# Shaping a minibinder for a Helicobacter kinase

How does a small protein hold on to a surface where greasy side chains lie among polar and charged ones? Covering hydrocarbon is usually rewarding, but a polar group stripped of water needs a new partner. That is the problem posed by this site on 4-diphosphocytidyl-2-C-methyl-D-erythritol kinase from Helicobacter.

The target sequence: MILDVFPKVNVFLKILGQDVLGYHHLVSRFCLVQGGLRDVMEVREGSGFALRGNFDCEIQQNTIYKAIISLKMMLSTQNKDARILDFLEIEVEKNIPTKAGLGGGSADAGVLLHALNRAYFDLRPEQLLCVAREVGADVSFFAMGCGSANVSGIGDCVMVYEEEELDFEIFTPEFSCETKRVYQAYDTWQKSQKHGIKKSSVEKSMIKDSKELSDIKSREILESFTRTSLNDLLAPALSEYPGLAEIEAGLGREWFFSGSGSSFFRIRRSDAHHCTQ

The starting minibinder, 71 residues long: MDEEEDEEIKKMVERLKPFFEPFYNWGRKHFGFTDEDVVNFMVDMFDIPNEEVRERLRERFYEQLEELKSR

Modelled complex:
Amino acid sequence: MILDVFPKVNVFLKILGQDVLGYHHLVSRFCLVQGGLRDVMEVREGSGFALRGNFDCEIQQNTIYKAIISLKMMLSTQNKDARILDFLEIEVEKNIPTKAGLGGGSADAGVLLHALNRAYFDLRPEQLLCVAREVGADVSFFAMGCGSANVSGIGDCVMVYEEEELDFEIFTPEFSCETKRVYQAYDTWQKSQKHGIKKSSVEKSMIKDSKELSDIKSREILESFTRTSLNDLLAPALSEYPGLAEIEAGLGREWFFSGSGSSFFRIRRSDAHHCTQ
Amino acid sequence: MDEEEDEEIKKMVERLKPFFEPFYNWGRKHFGFTDEDVVNFMVDMFDIPNEEVRERLRERFYEQLEELKSR
């Protein structure tokens, strides 16, 4: 089978807090960006397992390999035959920039899980999400095979959101934004704001505002709010990456920030919404 | 708070406990994983930001692995 793997953007991303393990809890809208920017994955049955592509990591750290392992573990607990997984030859052409807020490190794994489940295993959605969560939080969105979702928890709770497909244009600066570094900058800012104040009232207000956004269609959100108000990671990213701050200052108000960066996106003024499917 | 961290770590270990033996056997058979490789892979699956928590989790997974090997 040949799979097109598309990036995502965050229409909004609001940080609710940090748990005792250090995970940040969030509410976000993920939207798939179907267009020319995609990875291409070929999956075929062969004489043994093989994973090839222009990867920048060791096999033990590859999210596709992690996805196969997690899927085997789930199938074992269900007493299902997983032997086909030992004979998959997987070849990936990676084109989605990694470390760019587009899900490039997670998209292939999630799409693979969705496709394998549909072809071979027919696991329930909640079981497939359990598989995806063990691979990575963002993998969960891509494993659902949907165009838009409200995402919560640490990125692992995915609720499909039915809306029109928006035609997004992506701009990725030549800067890479390390997600960990951006979150650390966020934490430093939050600690200075919360000095002497560990108040649930602040967190409750953030949760209430975020829930309101979850009920609004993405087009209306992007037409009604600023990029600074929609993405809690924008200010930290600009602080950590002064070169990104210069680029952001030159962008019009129609541009929005995805994830922890460095990518920006906007609704393209075109007839792409007439090309459904 | 250390007590809350310990409870969350226990929950993680209990969630993965049924998978330890299948994964250990599979990893060793197919990839020649050492005990260290198995433990590091299990810890890395969680992508935990806090390094001290990662080390405590690693200790707990070694305990699980030793228990498995003693059977």

Every structure and binding effect here is a model's prediction, and none is an experimental finding. Each candidate is made from, and compared with, the best design so far, called the parent sequence. At the outset, the model cannot place the binder on the target with confidence.

## F23L, M45F and D47N

Do F23L in the binder's first helix, M45F in its second and D47N in a loop impair binding? No; predicted binding is about level. The swaps trade an aromatic ring away, add another and remove a charge, but neither design docks convincingly. The parent sequence stays.

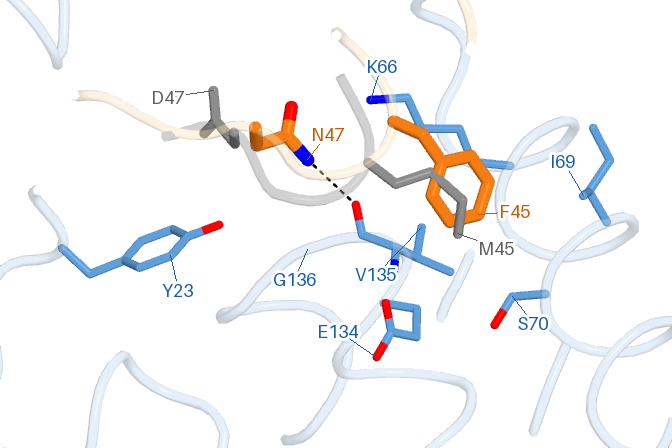
M45F and D47N near target Tyr23, Lys66, Ile69 and Glu134, with old side chains gray, new ones orange and target residues blue. Throughout, dashed lines are the polar contacts of just the one model drawn; a bond that most other predictions lack is treated as absent in the text.

## F31Y

What verdict would you give F31Y, in the first helix? Neutral; computed binding is essentially flat. Tyrosine adds a hydroxyl to the ring, but without a reliable pose we cannot say what it meets. The swap is dropped.

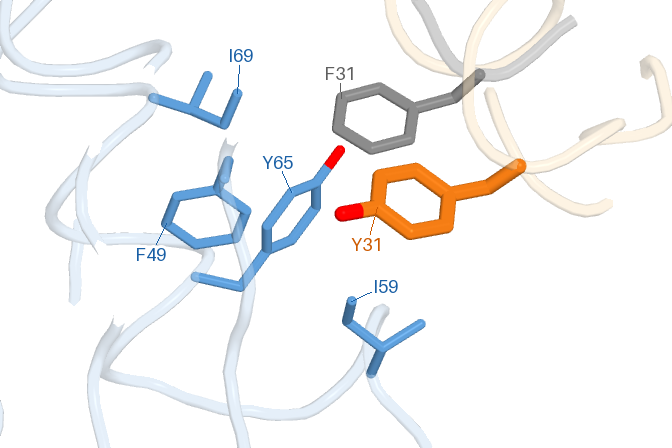
F31Y with target Phe49, Ile59, Tyr65 and Ile69.

## E4R, E5D and F41M

What's the verdict on E4R and E5D in the first helix, with F41M in the second? Neutral, with little predicted change. Reversing a charge, shortening an acid and replacing a ring with a flexible chain leave the placement uncertain. None is kept.

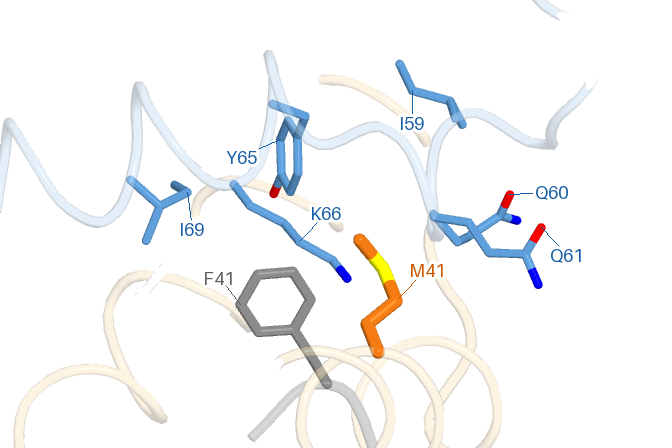
F41M with target Ile59, Gln60, Tyr65, Lys66 and Ile69.

## M45E and E51S

Do M45E in the second helix and E51S in the third impair binding? Yes, predicted binding is impaired. One turns a hydrophobic residue into an acid, and the other removes an acid. With no dependable pose, contacts cannot explain the loss, and both are discarded.

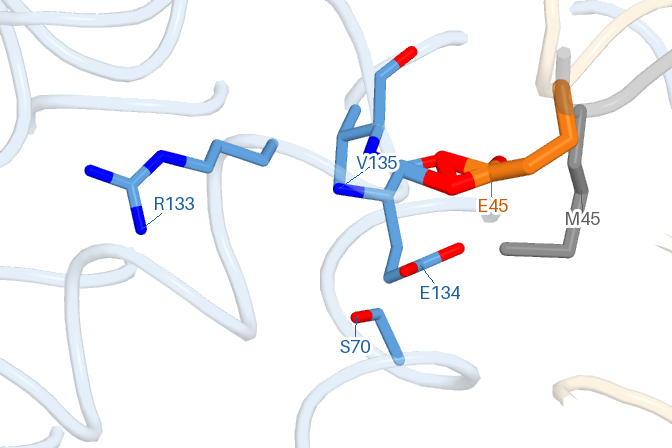
M45E with target Ser70, Arg133, Glu134 and Val135.

## F19H

What verdict would you give F19H, in the first helix? Neutral; modelled binding hardly moves. The ring becomes smaller and more polar, but the binder still has no settled position. The parent sequence stands.

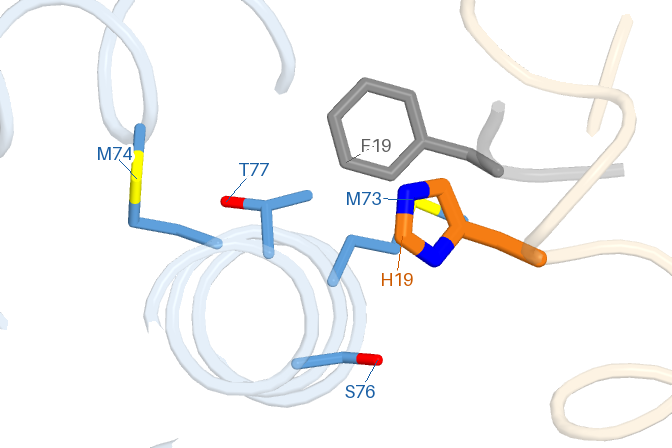
F19H with target Met73, Met74, Ser76 and Thr77.

## G27H, H30K and D37G

What's the verdict on G27H and H30K in the first helix, with D37G in the second? Favourable: predicted binding improves, and a confident pose appears. Where glycine offered no side chain, the binder's His27 hydrogen-bonds to target Tyr65 and packs against Tyr65 and Ile69. Binder Lys30 only grazes target Phe49, and Gly37 makes no lasting contact.

Histidine plausibly suits this spot by offering both a flat face and a polar edge, although the swaps came together and none can take sole credit. This candidate becomes the parent sequence.

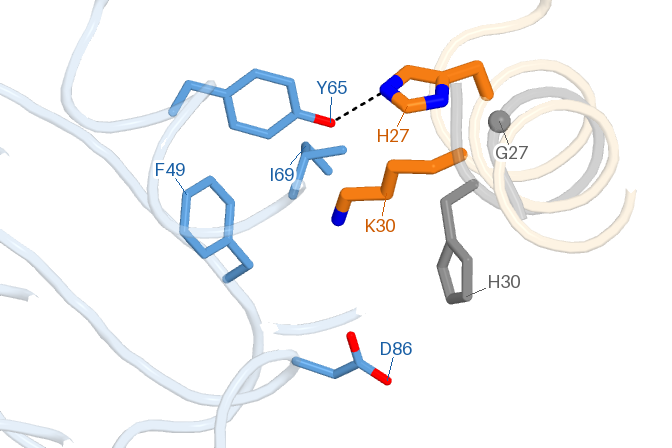
G27H and H30K with target Phe49, Tyr65, Ile69 and Asp86.

## L16M

Does L16M, in the first helix, impair binding? No; computed binding is left much as it was. The binder's Leu16 brushes target Glu134, whereas Met16 packs on target Met73. Binder Met12 also gains target Leu21, but binder Phe23 loses Met73. The gains and the loss may simply cancel, and leucine stays.

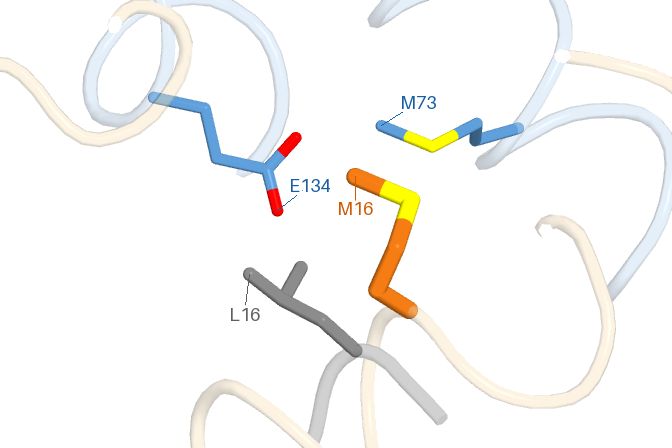
L16M with target Met73 and Glu134.

## E5Q

What verdict would you give E5Q, early in the first helix? Favourable; predicted binding goes up. The binder's Glu5 hardly reaches target Val20, while Gln5 packs against it and hydrogen-bonds to its backbone. An amide can donate a hydrogen bond, which a carboxylate cannot, and is cheaper to pull out of water, so it probably fits this loop better.

Elsewhere, binder Leu16 picks up target Met73, while binder Phe23 and His27 lose their packing on Met73 and Ile69 respectively. The swap is carried forward.

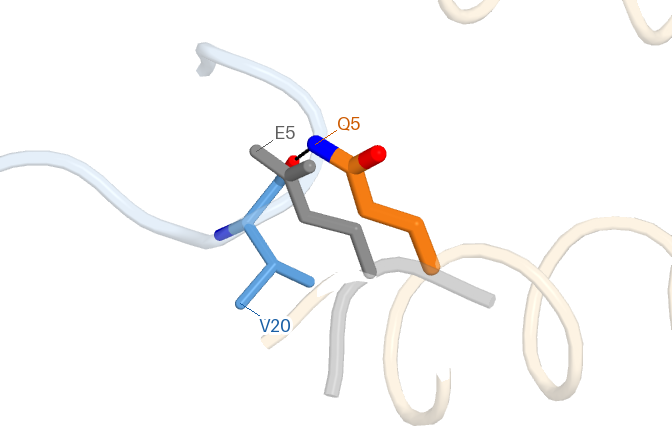
E5Q with target Val20.

## F33Q, F41W and F46M

What's the verdict on F33Q in a loop, with F41W and F46M in the second helix? Strongly unfavourable, with far weaker predicted binding. In the parent sequence, Phe33 rests on target Ile59 and Gln60, Phe41 lies against target Gln60, Tyr65 and Lys66, and the backbone of Phe46 hydrogen-bonds to target Tyr23.

After the swaps, the model can no longer place the binder. Lost hydrophobic cover or crowding by tryptophan could be responsible, but we cannot separate them. All the phenylalanines stay.

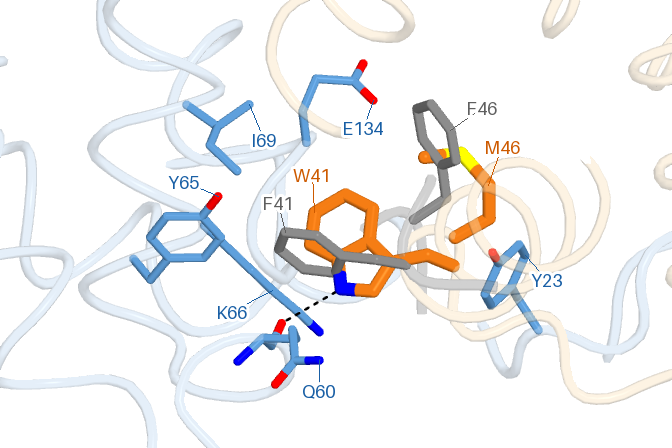
F41W and F46M with target Tyr23, Gln60, Tyr65, Lys66 and Glu134.

## M45Y and I48V

Do M45Y in the second helix and I48V in the following loop impair binding? Yes, binding is expected to weaken. The binder's Met45 packs on target Lys66, Ile69 and Ser70. Tyr45 gives up that packing, hydrogen-bonding to Ser70 and, through its backbone, to Lys66, and leaning on target Glu134. Binder Asp44 loses its own backbone bond to Lys66, while Val48 touches target Leu21 just as isoleucine did.

The new polar contacts may not repay the lost ones, though the shorter valine could also contribute. Neither swap is kept.

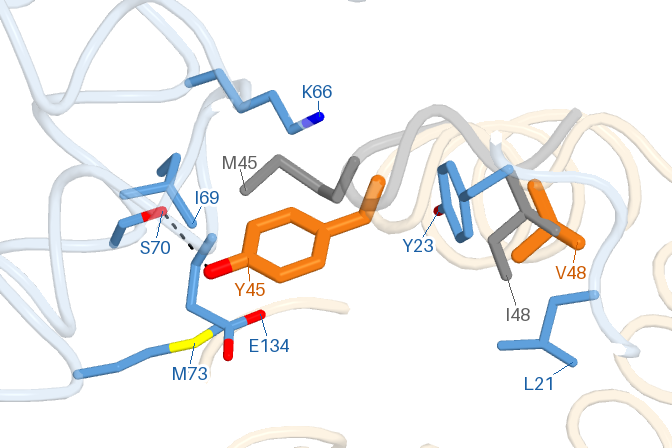
M45Y and I48V with target Leu21, Lys66, Ile69, Ser70 and Glu134.

## M45F

What verdict would you give M45F on its own? Unfavourable; modelled binding goes down. Like methionine, the binder's Phe45 packs on target Ile69 and Ser70. It adds Met73 and Glu134, and trades packing on Lys66 for a backbone hydrogen bond. Binder Met12 and Phe23 also gain target Leu21 and Met73 respectively.

The contacts alone do not explain the decline. Since the tyrosine candidate also fell, a rigid ring may fit this docked position less comfortably than a flexible chain. Met45 remains.

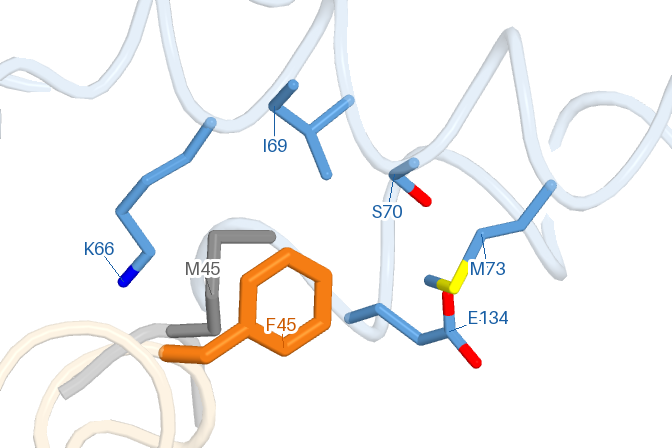
M45F with target Lys66, Ile69, Ser70, Met73 and Glu134.

## F19H, revisited

What's the verdict on F19H in the present parent sequence? Favourable: computed binding improves. The binder's Phe19 packs on target Met73, Ser76 and Thr77. His19 keeps Met73 and hydrogen-bonds to Thr77, while binder Phe23 regains Met73 and His27 regains target Ile69.

A polar ring seems suited to this border between hydrocarbon and hydroxyls. The same swap was neutral earlier, presumably because there was no settled interface to refine. This time it is kept.

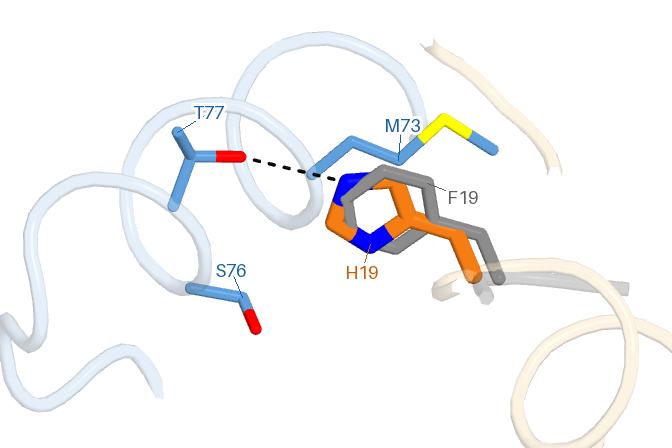
F19H with target Met73, Ser76 and Thr77.

## E8A and F23L

Do E8A and F23L, both in the first helix, impair binding? No, they improve predicted binding. Their partners are unchanged: Ala8 packs on target Leu21, and Leu23 on target Ile69 and Met73. Around them, binder Arg15 gains Met73, Phe31 gains target Phe49 and Phe41 gains Ile69, while Met45 lets go of target Lys66 and Ser70.

Smaller side chains may let the helices settle closer, and alanine removes a charge beside a leucine. Their shares are unknown, and both join the parent sequence.

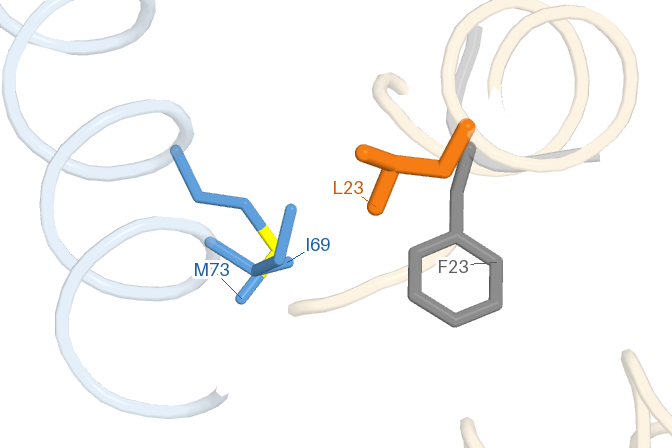
F23L with target Ile69 and Met73.

## R15A and H27F

What verdict would you give R15A with H27F, both in the first helix? Very unfavourable; predicted binding falls steeply, and no trustworthy pose remains. The binder's Arg15 packed on target Met73 and formed a salt bridge with Glu134. His27 hydrogen-bonded to target Tyr65 and packed on it and Ile69.

Alanine cannot make that salt bridge, nor can phenylalanine's ring make that hydrogen bond. Either loss might undo the interface, and both swaps are rejected.

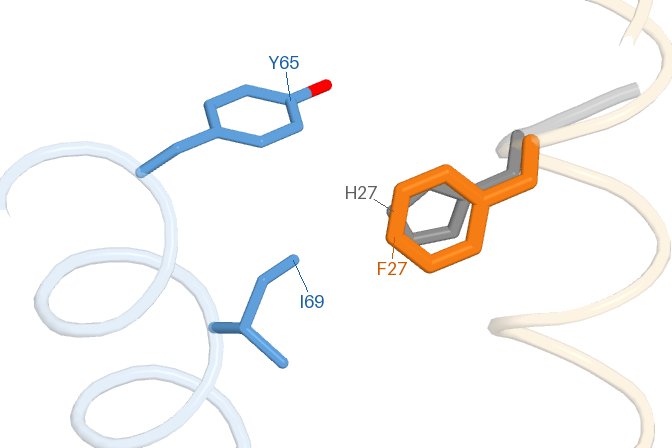
H27F with target Tyr65 and Ile69.

## D2Y and L23H

What's the verdict on D2Y, near the binder's amino terminus, and L23H in the first helix? Unfavourable, with weaker computed binding. Neither Asp2 nor Tyr2 holds a contact with the target. His23 keeps leucine's packing on target Ile69 and Met73 and adds Lys72, but makes no hydrogen bond to the target.

An unpartnered polar ring on a greasy patch is the likelier cost, though D2Y is not excluded. The parent sequence is retained.

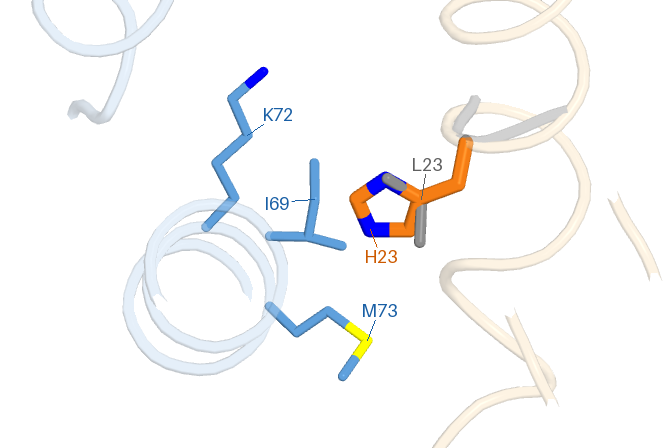
L23H with target Ile69, Lys72 and Met73.

## The resulting design

The best design carries E5Q, E8A, F19H, F23L, G27H, H30K and D37G. It has a confidently modelled interface and is predicted to bind far better than the start.

Its sequence: MDEEQDEAIKKMVERLKPHFEPLYNWHRKKFGFTDEGVVNFMVDMFDIPNEEVRERLRERFYEQLEELKSR

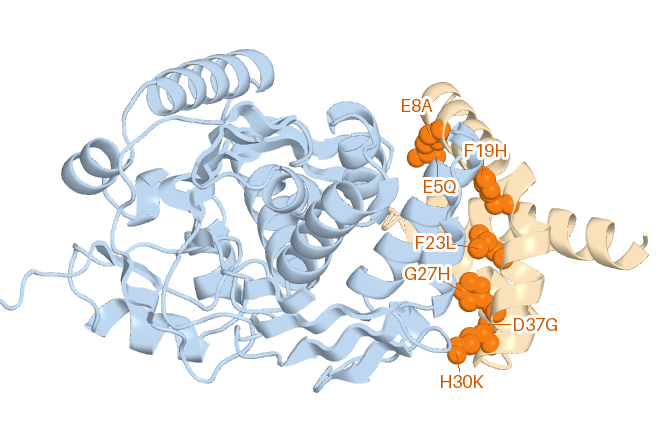
The whole final complex, with the target pale blue, the binder pale orange and side chains that differ from the start as orange spheres.

## What does this target want?

The predictions favour hydrophobic cover over target Ile69 and Met73, supplied by binder Leu16, Leu23 and flexible Met45. Beside it, binder Phe31, Phe33 and Phe41 cover the region of target Ile59, Gln60 and Tyr65, while Trp26 and Lys30 meet target Phe49.

They also favour side chains that both pack and pair. Binder His27 and Trp26 hydrogen-bond to target Tyr65, and Arg15 lies on Met73 while bridging to Glu134. Histidine is preferred to phenylalanine at binder position 19, although its bond to Thr77 is absent from the final model.

The target's Val20 to Tyr23 stretch takes a neutral amide at binder position 5, accommodates alanine at 8, and hydrogen-bonds with Asn50 and the backbones of Phe46 and Asp47. Binder Glu51 adds a salt bridge to target Lys180.

The predictions argue against an aromatic ring at binder position 45 and, less directly, against an acid there or a polar ring at 23. They also discourage replacing Arg15 and His27 together, or Phe33, Phe41 and Phe46 together. Here, a well-matched side chain appears to count for more than one that simply touches more of the target.